# A three-helix minibinder on an Htaa domain-containing protein, one replacement at a time

The most distinctive residue of this site is a tyrosine on a helix of the target, an Htaa domain-containing protein. It offers an aromatic ring and a polar hydroxyl side by side. Around it lie other helix residues, a greasy patch and a loop carrying an aspartate. Htaa domains are best known from bacterial proteins that take up heme.

Everything below about structure and binding was computed; none of it was measured in a laboratory.

Target sequence: MQPATASSDPLPPLGLSWAIKRSFLDYIGSLPDGSVSATGGASISAASGFSFSFESSDYDAGRGTGVIRFRGDVRLAGHHGMLLVRLLNPWITFTSGSGVLSISTGDGPDRAAVGFLSPSTPRPVNGSLVWEHVGVVISPEGSELFDGQYAAGQPMDPLTIRITGQDQ

Starting binder sequence: MEEEFREAREKLKEISSVLDELVEKWESGELSPEEFEEKLEELLEELEELKDKSEKFFEDDEFKDKFLLEYMHIKYMIKGYKRKAKQ

Predicted structure:
């Protein structure tokens, strides 16, 4: 039996990788005026959907607590701007192994909690911590972001997090 | 199960057909802007009620994805016309 090695599989990008909801992205792509943009530290990948760059972390792996901060501005739009979903500078806040995904509202320090993460423990890989395919359910505020399209508690696409270890 | 899924999606198509008829009447002058807006609001309420009643089938991912795409398109078409009617 061969041992599993991390070096034989590509690591996910540093940061947050999340497709949000692939069927929603497909719908946007089907619209004559549909648009998708990723700026300010975000990028688009066919394999992972969106990638938000890693900014900072105070995550404590021993306790499973802390805040991981990402940068990027992802916008999904259609119907002449009447449909607009914006994800700005997401953070993931872990408490007791539970995670909350939040975004900036753009007007100062306020944040909206848009999703709740399934319990997950990161895996150390070559100086990184990786959370792979973490389930996400949409929060009430997240449901409002999608104009009620997805009821609170509905599953969205899973997300992946990779951060570097901090120097001690 | 397939019959219930088909019936739900057929109701979406019926709502879409009613929207097309309302738009035609509005564009021809048969409906005033106020009458058109009232009828669009009634249609939007019907659409939302259909979505609520269909959520019991959303454990089936294929049905959910197809239903929600069609629902979303009709919803934003209605909202777009409501905006135009107020101009």

The key tyrosine is Tyr27 of the target, with Ser23, Phe24 and Asp26 on the same helix. The greasy patch includes Met82 and Leu83, near His79, and the loop runs through Asp147, Gly148, Gln149 and Tyr150. The binder is a bundle of three helices. The starting design had no predicted pose that could be trusted, so its contacts cannot be listed residue by residue.

## Step 1: Asp65 to His, with His73 to Ile

Both positions sit on the binder's third helix. The first replacement removed a negative charge, and the second exchanged a polar ring for a branched, nonpolar chain. What the old residues touched was unknown.

With both replacements made, predicted binding to the target went down, so the starting design remained the best design so far. The new version had no reliable pose either. Lost charge and polarity may have mattered, but the pair cannot be separated.

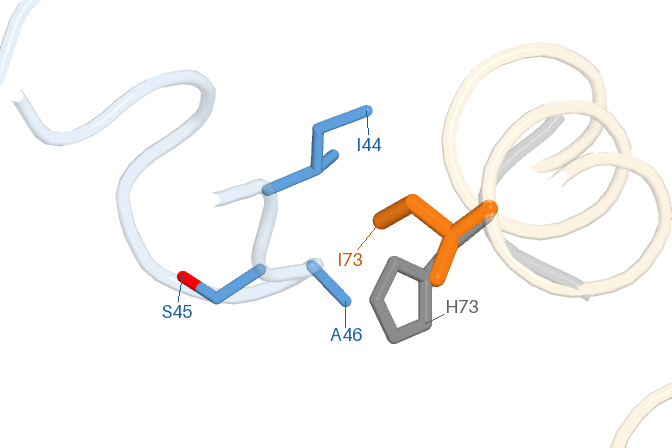
Asp65 to His with His73 to Ile: a close-up of position 73, old side chain gray, new one orange and target residues Ile44, Ser45 and Ala46 blue, with the old binder laid onto the new pose. These views use one predicted model apiece and draw its polar contacts as dashes; the text counts only contacts that most of the models share.

## Step 2: Lys51 to Ile, with Met72 to Ala

Lys51 is on the binder's second helix and Met72 on its third. One replacement turned a long, positively charged chain into a nonpolar one; the other cut a long, flexible chain down to a stub. Neither old residue had a dependable contact to report.

The Ile51 and Ala72 form of the binder was predicted to grip the target less tightly, and it was not carried forward. With the pose still unsettled, the likeliest reason is simply the loss of a charge and of nonpolar bulk, in unknown shares.

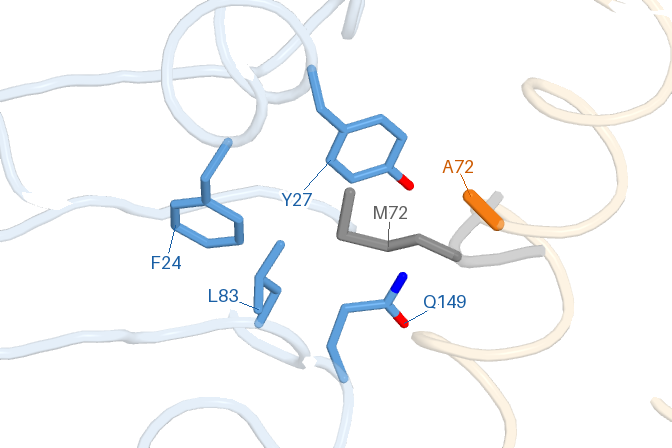
Close-up of Met72 to Ala, with target residues Phe24, Tyr27, Leu83 and Gln149.

## Step 3: Phe58 to Met, with Tyr76 to Lys

Phe58 is on the second helix and Tyr76 on the third. Both replacements removed an aromatic ring: one left a flexible nonpolar chain, the other a positive charge. The old contacts were again undefined.

For binding to the target, this pair was predicted to be detrimental, and the starting design stayed in place. No trustworthy contacts appeared. Losing two rings at once is a plausible cause, though either replacement could have done the harm.

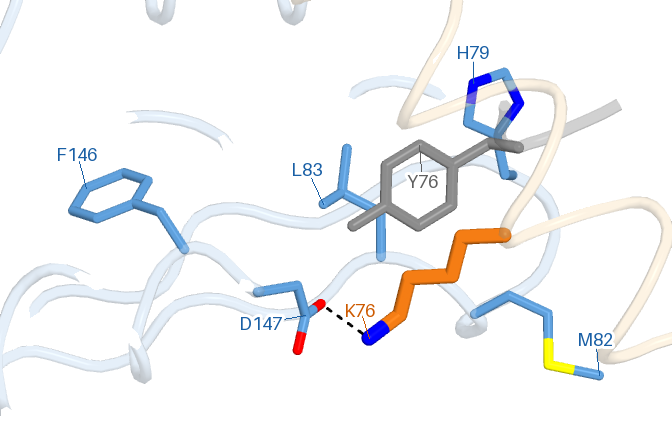
Close-up of Tyr76 to Lys, with target residues His79, Met82, Leu83, Phe146 and Asp147.

## Step 4: Leu69 to Met, with Tyr76 to His

Both residues are on the third helix. Met is nonpolar like Leu but unbranched, whereas His keeps a ring that is smaller than that of Tyr and has no hydroxyl. There was still no firm pose from which to read the old contacts.

For Leu69 to Met with Tyr76 to His, predicted binding to the target was lower, and the best design so far did not change. The new pose was no clearer. The His replacement looks like the larger chemical change, but that is only an inference.

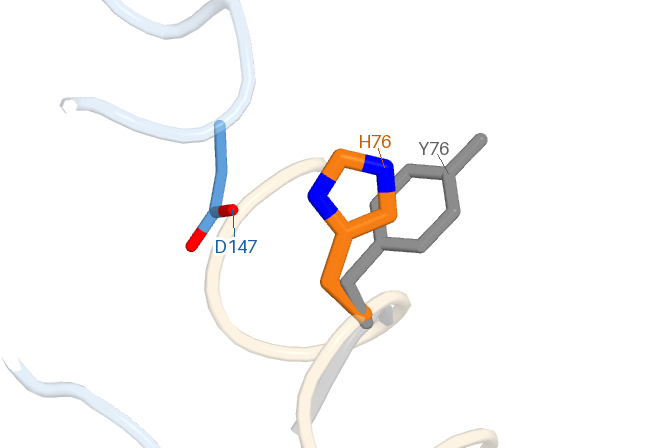
Close-up of Tyr76 to His beside target residue Asp147, with the old binder laid onto the new pose.

## Step 5: Lys51 to Arg, with Lys75 to Gly

Arg51 kept the positive charge on the second helix. Gly75 removed a whole side chain, charge included, from the third. What either lysine had been touching could not be said.

With these two replacements, predicted binding went down, and the starting design was kept. No dependable contacts emerged. Glycine tends to loosen a helix as well as removing a charge, so it is the likelier culprit, though this was not tested separately.

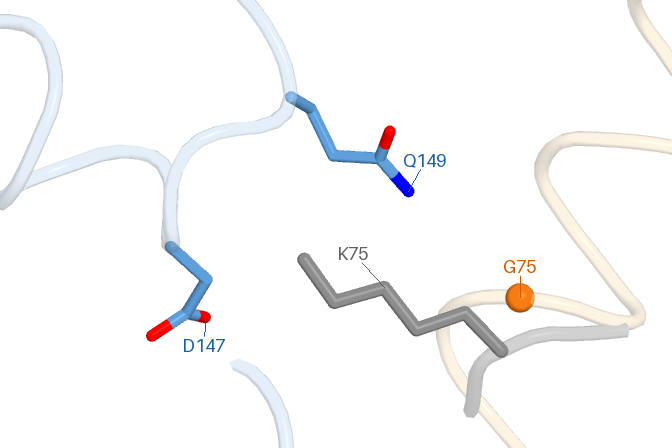
Close-up of Lys75 to Gly, with target residues Asp147 and Gln149.

## Step 6: Lys13 to Ser, with Lys51 to His

Lys13 is on the first helix and Lys51 on the second. Ser is small and uncharged; His is shorter than Lys and carries much less positive charge. The contacts of both lysines were undetermined.

The Ser13 and His51 form was predicted to grip the target just as tightly, and the starting design was retained. The pose remained unsettled, so nothing explains the tie. Two small effects could also have cancelled out.

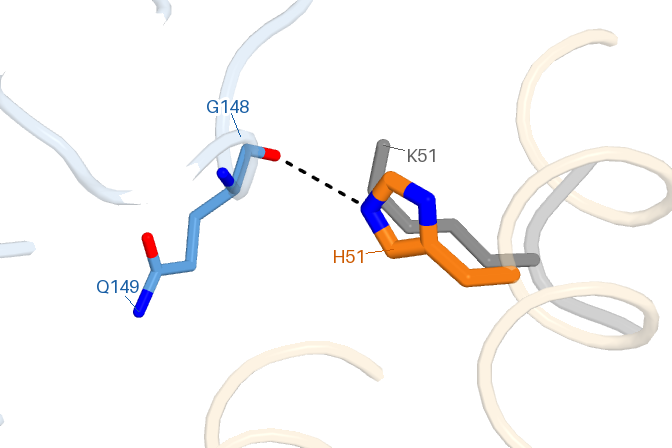
Close-up of Lys51 to His, with target residues Gly148 and Gln149.

## Step 7: His73 to Phe

This single replacement on the third helix kept an aromatic ring but gave up its polar nitrogens. The partners of His73 were not yet known.

For binding to the target, His73 to Phe was predicted to be detrimental, and it was dropped. No contacts could be assigned to Phe73. Because the ring was kept, the loss of polarity is the simplest suspect.

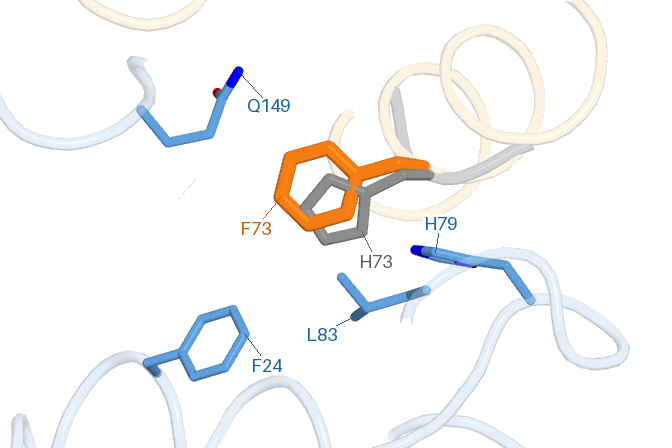
Close-up of His73 to Phe, with target residues Phe24, His79, Leu83 and Gln149 and the old binder laid onto the new pose.

## Step 8: Tyr76 to Trp

Position 76 changed alone here, from one aromatic residue to a larger one without the tyrosine hydroxyl. The old side chain's contacts were still unknown.

For Tyr76 to Trp, predicted binding to the target was lower, so the starting design stayed the best design so far. The pose gave no contacts to work from. Either the extra size or the missing hydroxyl could be to blame; being aromatic was apparently not enough.

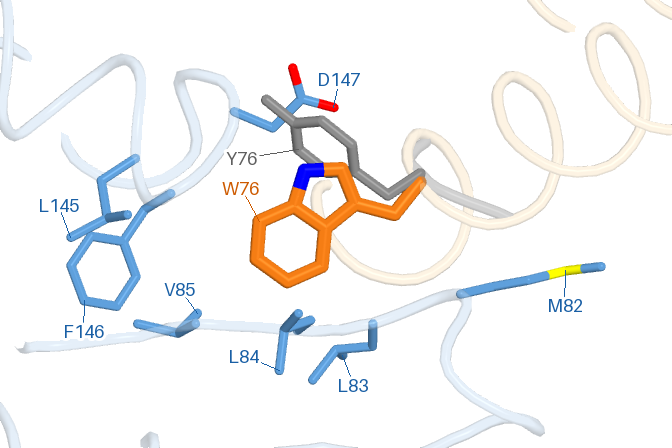
Close-up of Tyr76 to Trp, with target residues Met82, Leu83, Leu84, Val85, Leu145, Phe146 and Asp147 and the old binder laid onto the new pose.

## Step 9: Tyr76 to Glu

The same residue was exchanged for a negatively charged, non-aromatic one. Its starting contacts were as uncertain as before.

With Glu at position 76, predicted binding went down, and the replacement was not kept. There was again no pose to rely on. The loss of the aromatic ring is a reasonable explanation, perhaps made worse by the new charge.

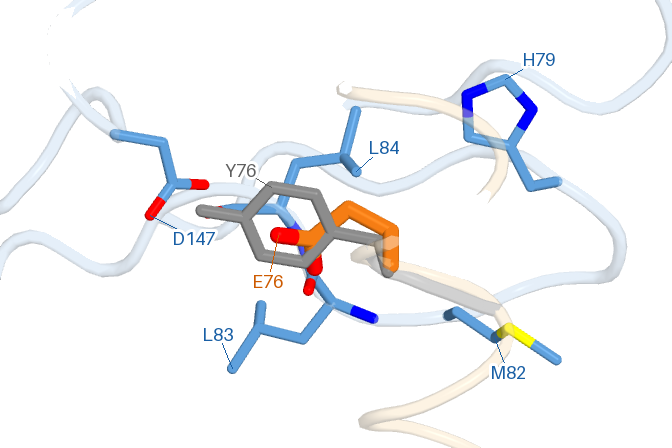
Close-up of Tyr76 to Glu, with target residues His79, Met82, Leu83, Leu84 and Asp147 and the old binder laid onto the new pose.

## Step 10: Arg83 to Ile

Position 83 lies near the end of the third helix. A long, positively charged chain gave way to a compact nonpolar one. Arg83 had no contact that could be trusted.

The Ile83 form was predicted to grip the target far more tightly and became the best design so far. It also came with a confident pose, in which Ile83 lightly brushed the target's Met82. Nonpolar beside nonpolar is a sensible match, but so slight a contact does not explain so large a gain.

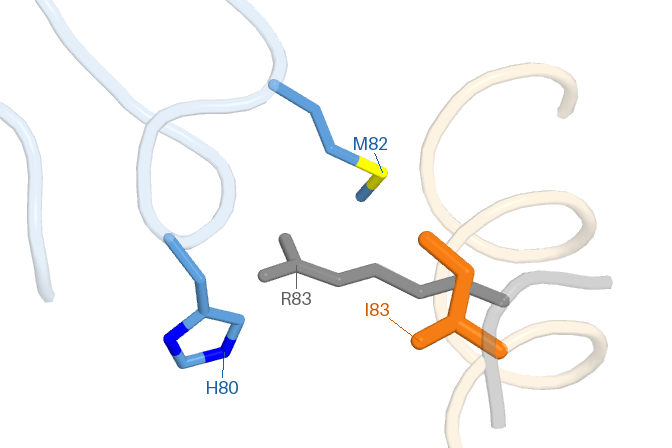
Close-up of Arg83 to Ile, with target residues His80 and Met82.

## Step 11: Asp65 to Asn

With a usable pose in hand, Asp65 on the third helix could be seen hydrogen bonding to the target's Ser23. Asn is almost the same size and still polar, but carries no charge.

For binding to the target, Asp65 to Asn was predicted to be strongly detrimental, and the Ile83 design stayed in place. The confident pose was lost, leaving no new contacts to compare. The missing negative charge is the obvious difference, though one hydrogen bond hardly accounts for a drop of this size.

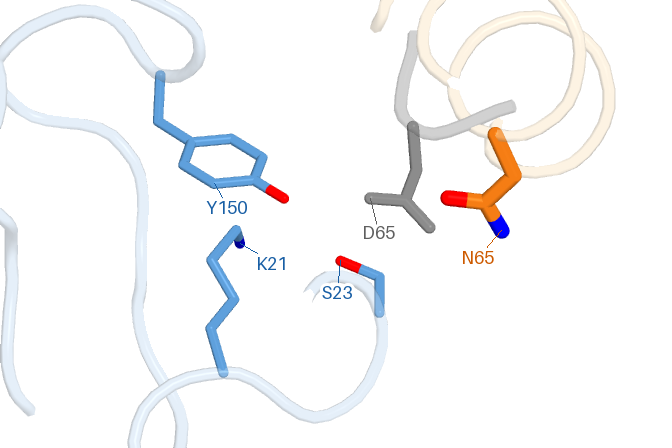
Close-up of Asp65 to Asn, with target residues Lys21, Ser23 and Tyr150.

## Step 12: Leu68 to Tyr, with Tyr76 to His

Both residues are on the third helix. Leu68 made a hydrogen bond to the target's Gln149 through its backbone. Tyr76 lay against His79, Met82, Leu83 and Asp147 of the target and also hydrogen bonded to Asp147.

For this pair, predicted binding to the target was much lower, and neither replacement was kept. The pose became unreliable. The smaller His ring probably covered less of the greasy patch, but the bulkier Tyr68 may have contributed too.

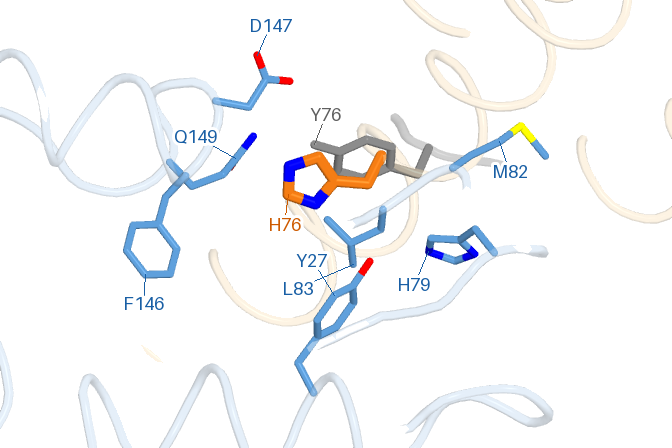
Close-up of Tyr76 to His, with target residues Tyr27, His79, Met82, Leu83, Phe146, Asp147 and Gln149.

## Step 13: Leu69 to Gln

Leu69, on the third helix, nestled against Ser23, Phe24 and Tyr27 of the target. Gln is longer and polar.

With Gln at position 69, predicted binding went down, and Leu69 was kept. Gln69 still met Tyr27 but lost Ser23 and Phe24. Elsewhere, the binder's Lys51 gained a hydrogen bond to the backbone of Gly148, while His73 lost its hydrogen bond to Tyr27. A polar chain was probably a poorer partner for these aromatic neighbors.

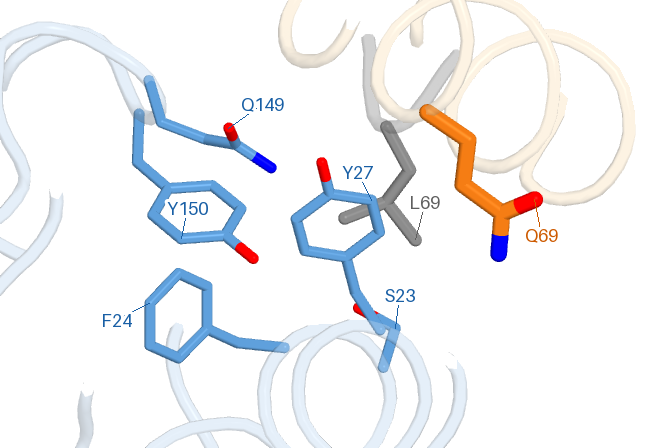
Close-up of Leu69 to Gln, with target residues Ser23, Phe24, Tyr27, Gln149 and Tyr150.

## Step 14: Met1 to His, with Leu69 to Phe

Met1, in the loop at the start of the binder, had no lasting contact with the target. Leu69 had the three neighbors described in the previous step. Phe is nonpolar like Leu, but larger and aromatic.

The His1 and Phe69 form was predicted to grip the target more tightly and became the best design so far. Phe69 rested against Tyr27 and Ser30, while His1 touched nothing steadily. Lys51 now hydrogen bonded to the backbones of Gly148 and Gln149. An aromatic ring facing Tyr27 is a likely benefit, but the two replacements were not separated.

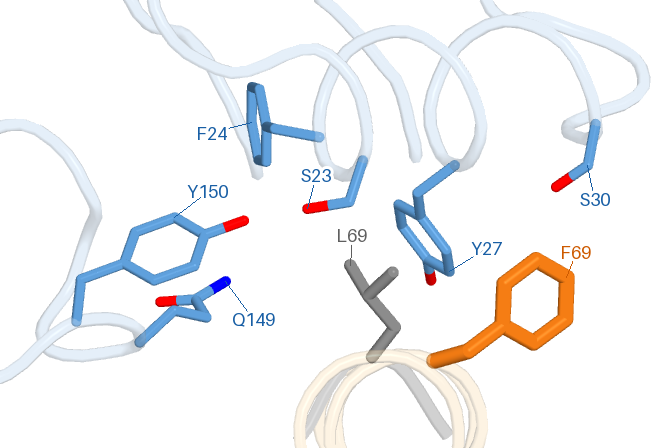
Close-up of Leu69 to Phe, with target residues Ser23, Phe24, Tyr27, Ser30, Gln149 and Tyr150.

## Step 15: Lys51 to Leu, with Phe69 to Leu

Lys51 held the two backbone hydrogen bonds just described and lay along Gln149. Phe69 sat against Tyr27 and Ser30. Both became Leu, which is nonpolar and cannot hydrogen bond through its side chain.

For binding to the target, this pair was predicted to be strongly detrimental, so Lys51 and Phe69 were both kept. No reliable pose survived. Losing the lysine's hydrogen bonds probably hurt, with the loss of the ring as a possible second cause.

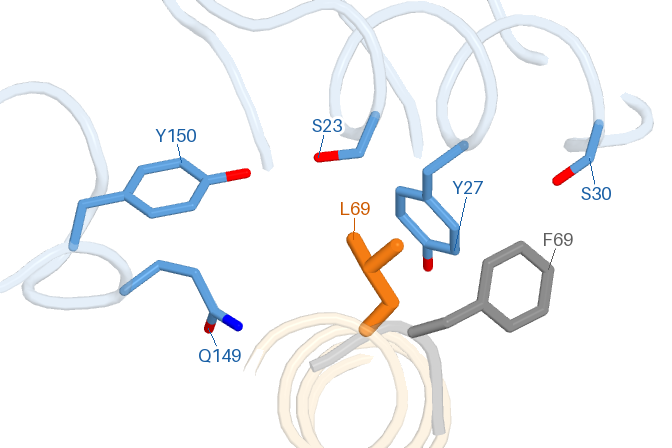
Close-up of Phe69 to Leu, with target residues Ser23, Tyr27, Ser30, Gln149 and Tyr150.

## Step 16: Asp61 to Glu, with His73 to Asp

Both are on the third helix. Asp61 had no lasting contact with the target, and Glu kept its charge on a longer chain. His73 lay against Tyr27 and hydrogen bonded to it through its backbone. Asp73 brought a smaller, negatively charged side chain.

For Asp61 to Glu with His73 to Asp, predicted binding to the target was higher, and both were carried forward. Asp73 kept the earlier contacts and added a side-chain hydrogen bond to Tyr27, a plausible source of the gain. Glu61 still touched nothing steadily, yet its share remains untested.

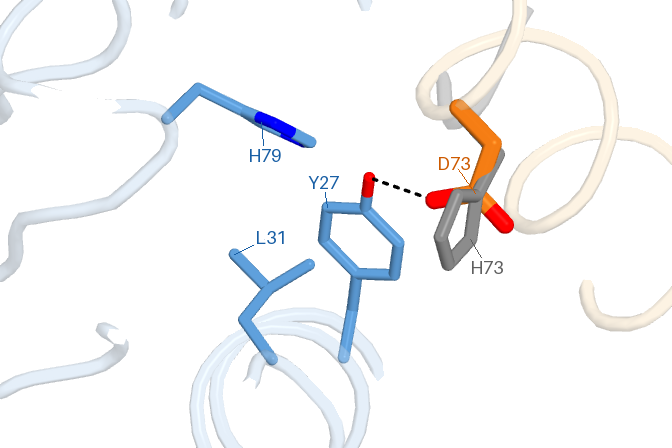
Close-up of His73 to Asp, with target residues Tyr27, Leu31 and His79.

## Step 17: Tyr71 to Trp, with Asp73 to Tyr

Tyr71 on the third helix only grazed the target's Gln149. Asp73 held Tyr27 through both its backbone and its side chain. Both replacements introduced larger aromatic residues.

With this pair, predicted binding went down, and the step 16 design stayed the best design so far. Trp71 made fuller contact with Gln149, and Tyr73 moved against His79. However, the side-chain hydrogen bond to Tyr27 was gone, as was one from the binder's Lys75 to Gln149. Those lost polar contacts probably outweighed the added surface.

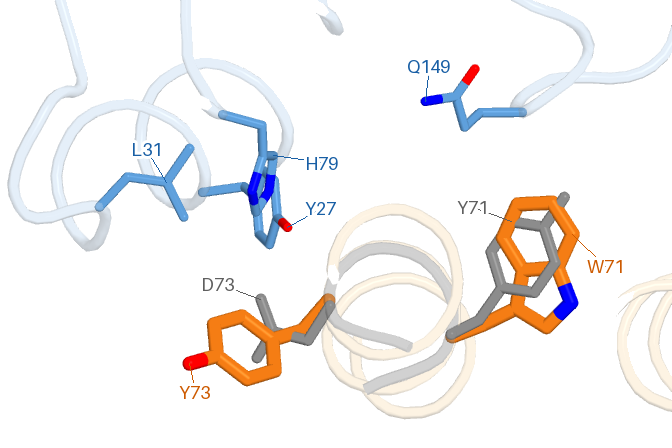
Close-up of Asp73 to Tyr and Tyr71 to Trp, with target residues Tyr27, Leu31, His79 and Gln149.

## The best design overall

The step 16 design finished as the overall best, predicted to bind far better than the start. It carried Met1 to His, Asp61 to Glu, Leu69 to Phe, His73 to Asp and Arg83 to Ile.

Final binder sequence: HEEEFREAREKLKEISSVLDELVEKWESGELSPEEFEEKLEELLEELEELKDKSEKFFEDEEFKDKFLFEYMDIKYMIKGYKIKAKQ

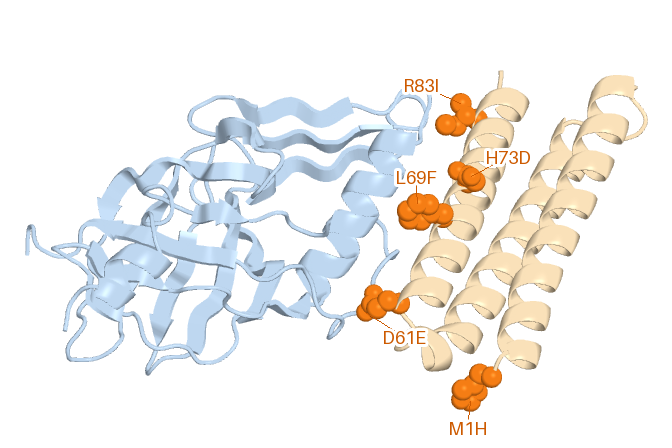
The whole final complex, target pale blue and binder pale orange, with the side chains that differ from the start shown as orange spheres.

## What this target wants from a binder

The predictions favored a third helix with a nonpolar, aromatic center and well-placed charges around it.

Against the target's Tyr27, position 69 favored a nonpolar side chain: Gln alone was worse, and Phe arrived with a gain it shared with His1. Position 73 favored Asp, which hydrogen bonded to Tyr27, though its gain was shared with Glu61. Phe there was worse alone, and Ile and Tyr were worse in pairs.

Position 76 favored Tyr, which covered His79, Met82 and Leu83 and hydrogen bonded to Asp147 and Gln149. Trp and Glu failed to match it alone, as did Lys and His in pairs. Position 65 favored Asp beside Ser23; even the close mimic Asn was much worse.

For the loop, Lys51 reached the backbones of Gly148 and Gln149, while Lys75 and Lys79 paired their charges with Asp147. Nonpolar replacements at 51 came with losses, always in pairs; His51 with Ser13 made no difference in the unsettled starting design. Position 83 favored a small nonpolar residue near Met82, the clearest single gain.

The main things to avoid were polar chains at 69, nonpolar ones at 73, and any loss of the tyrosine at 76 or the negative charge at 65. The binder's Lys64 also sat close to the target's Lys21, a like-charge pairing that was never tested and may deserve a look.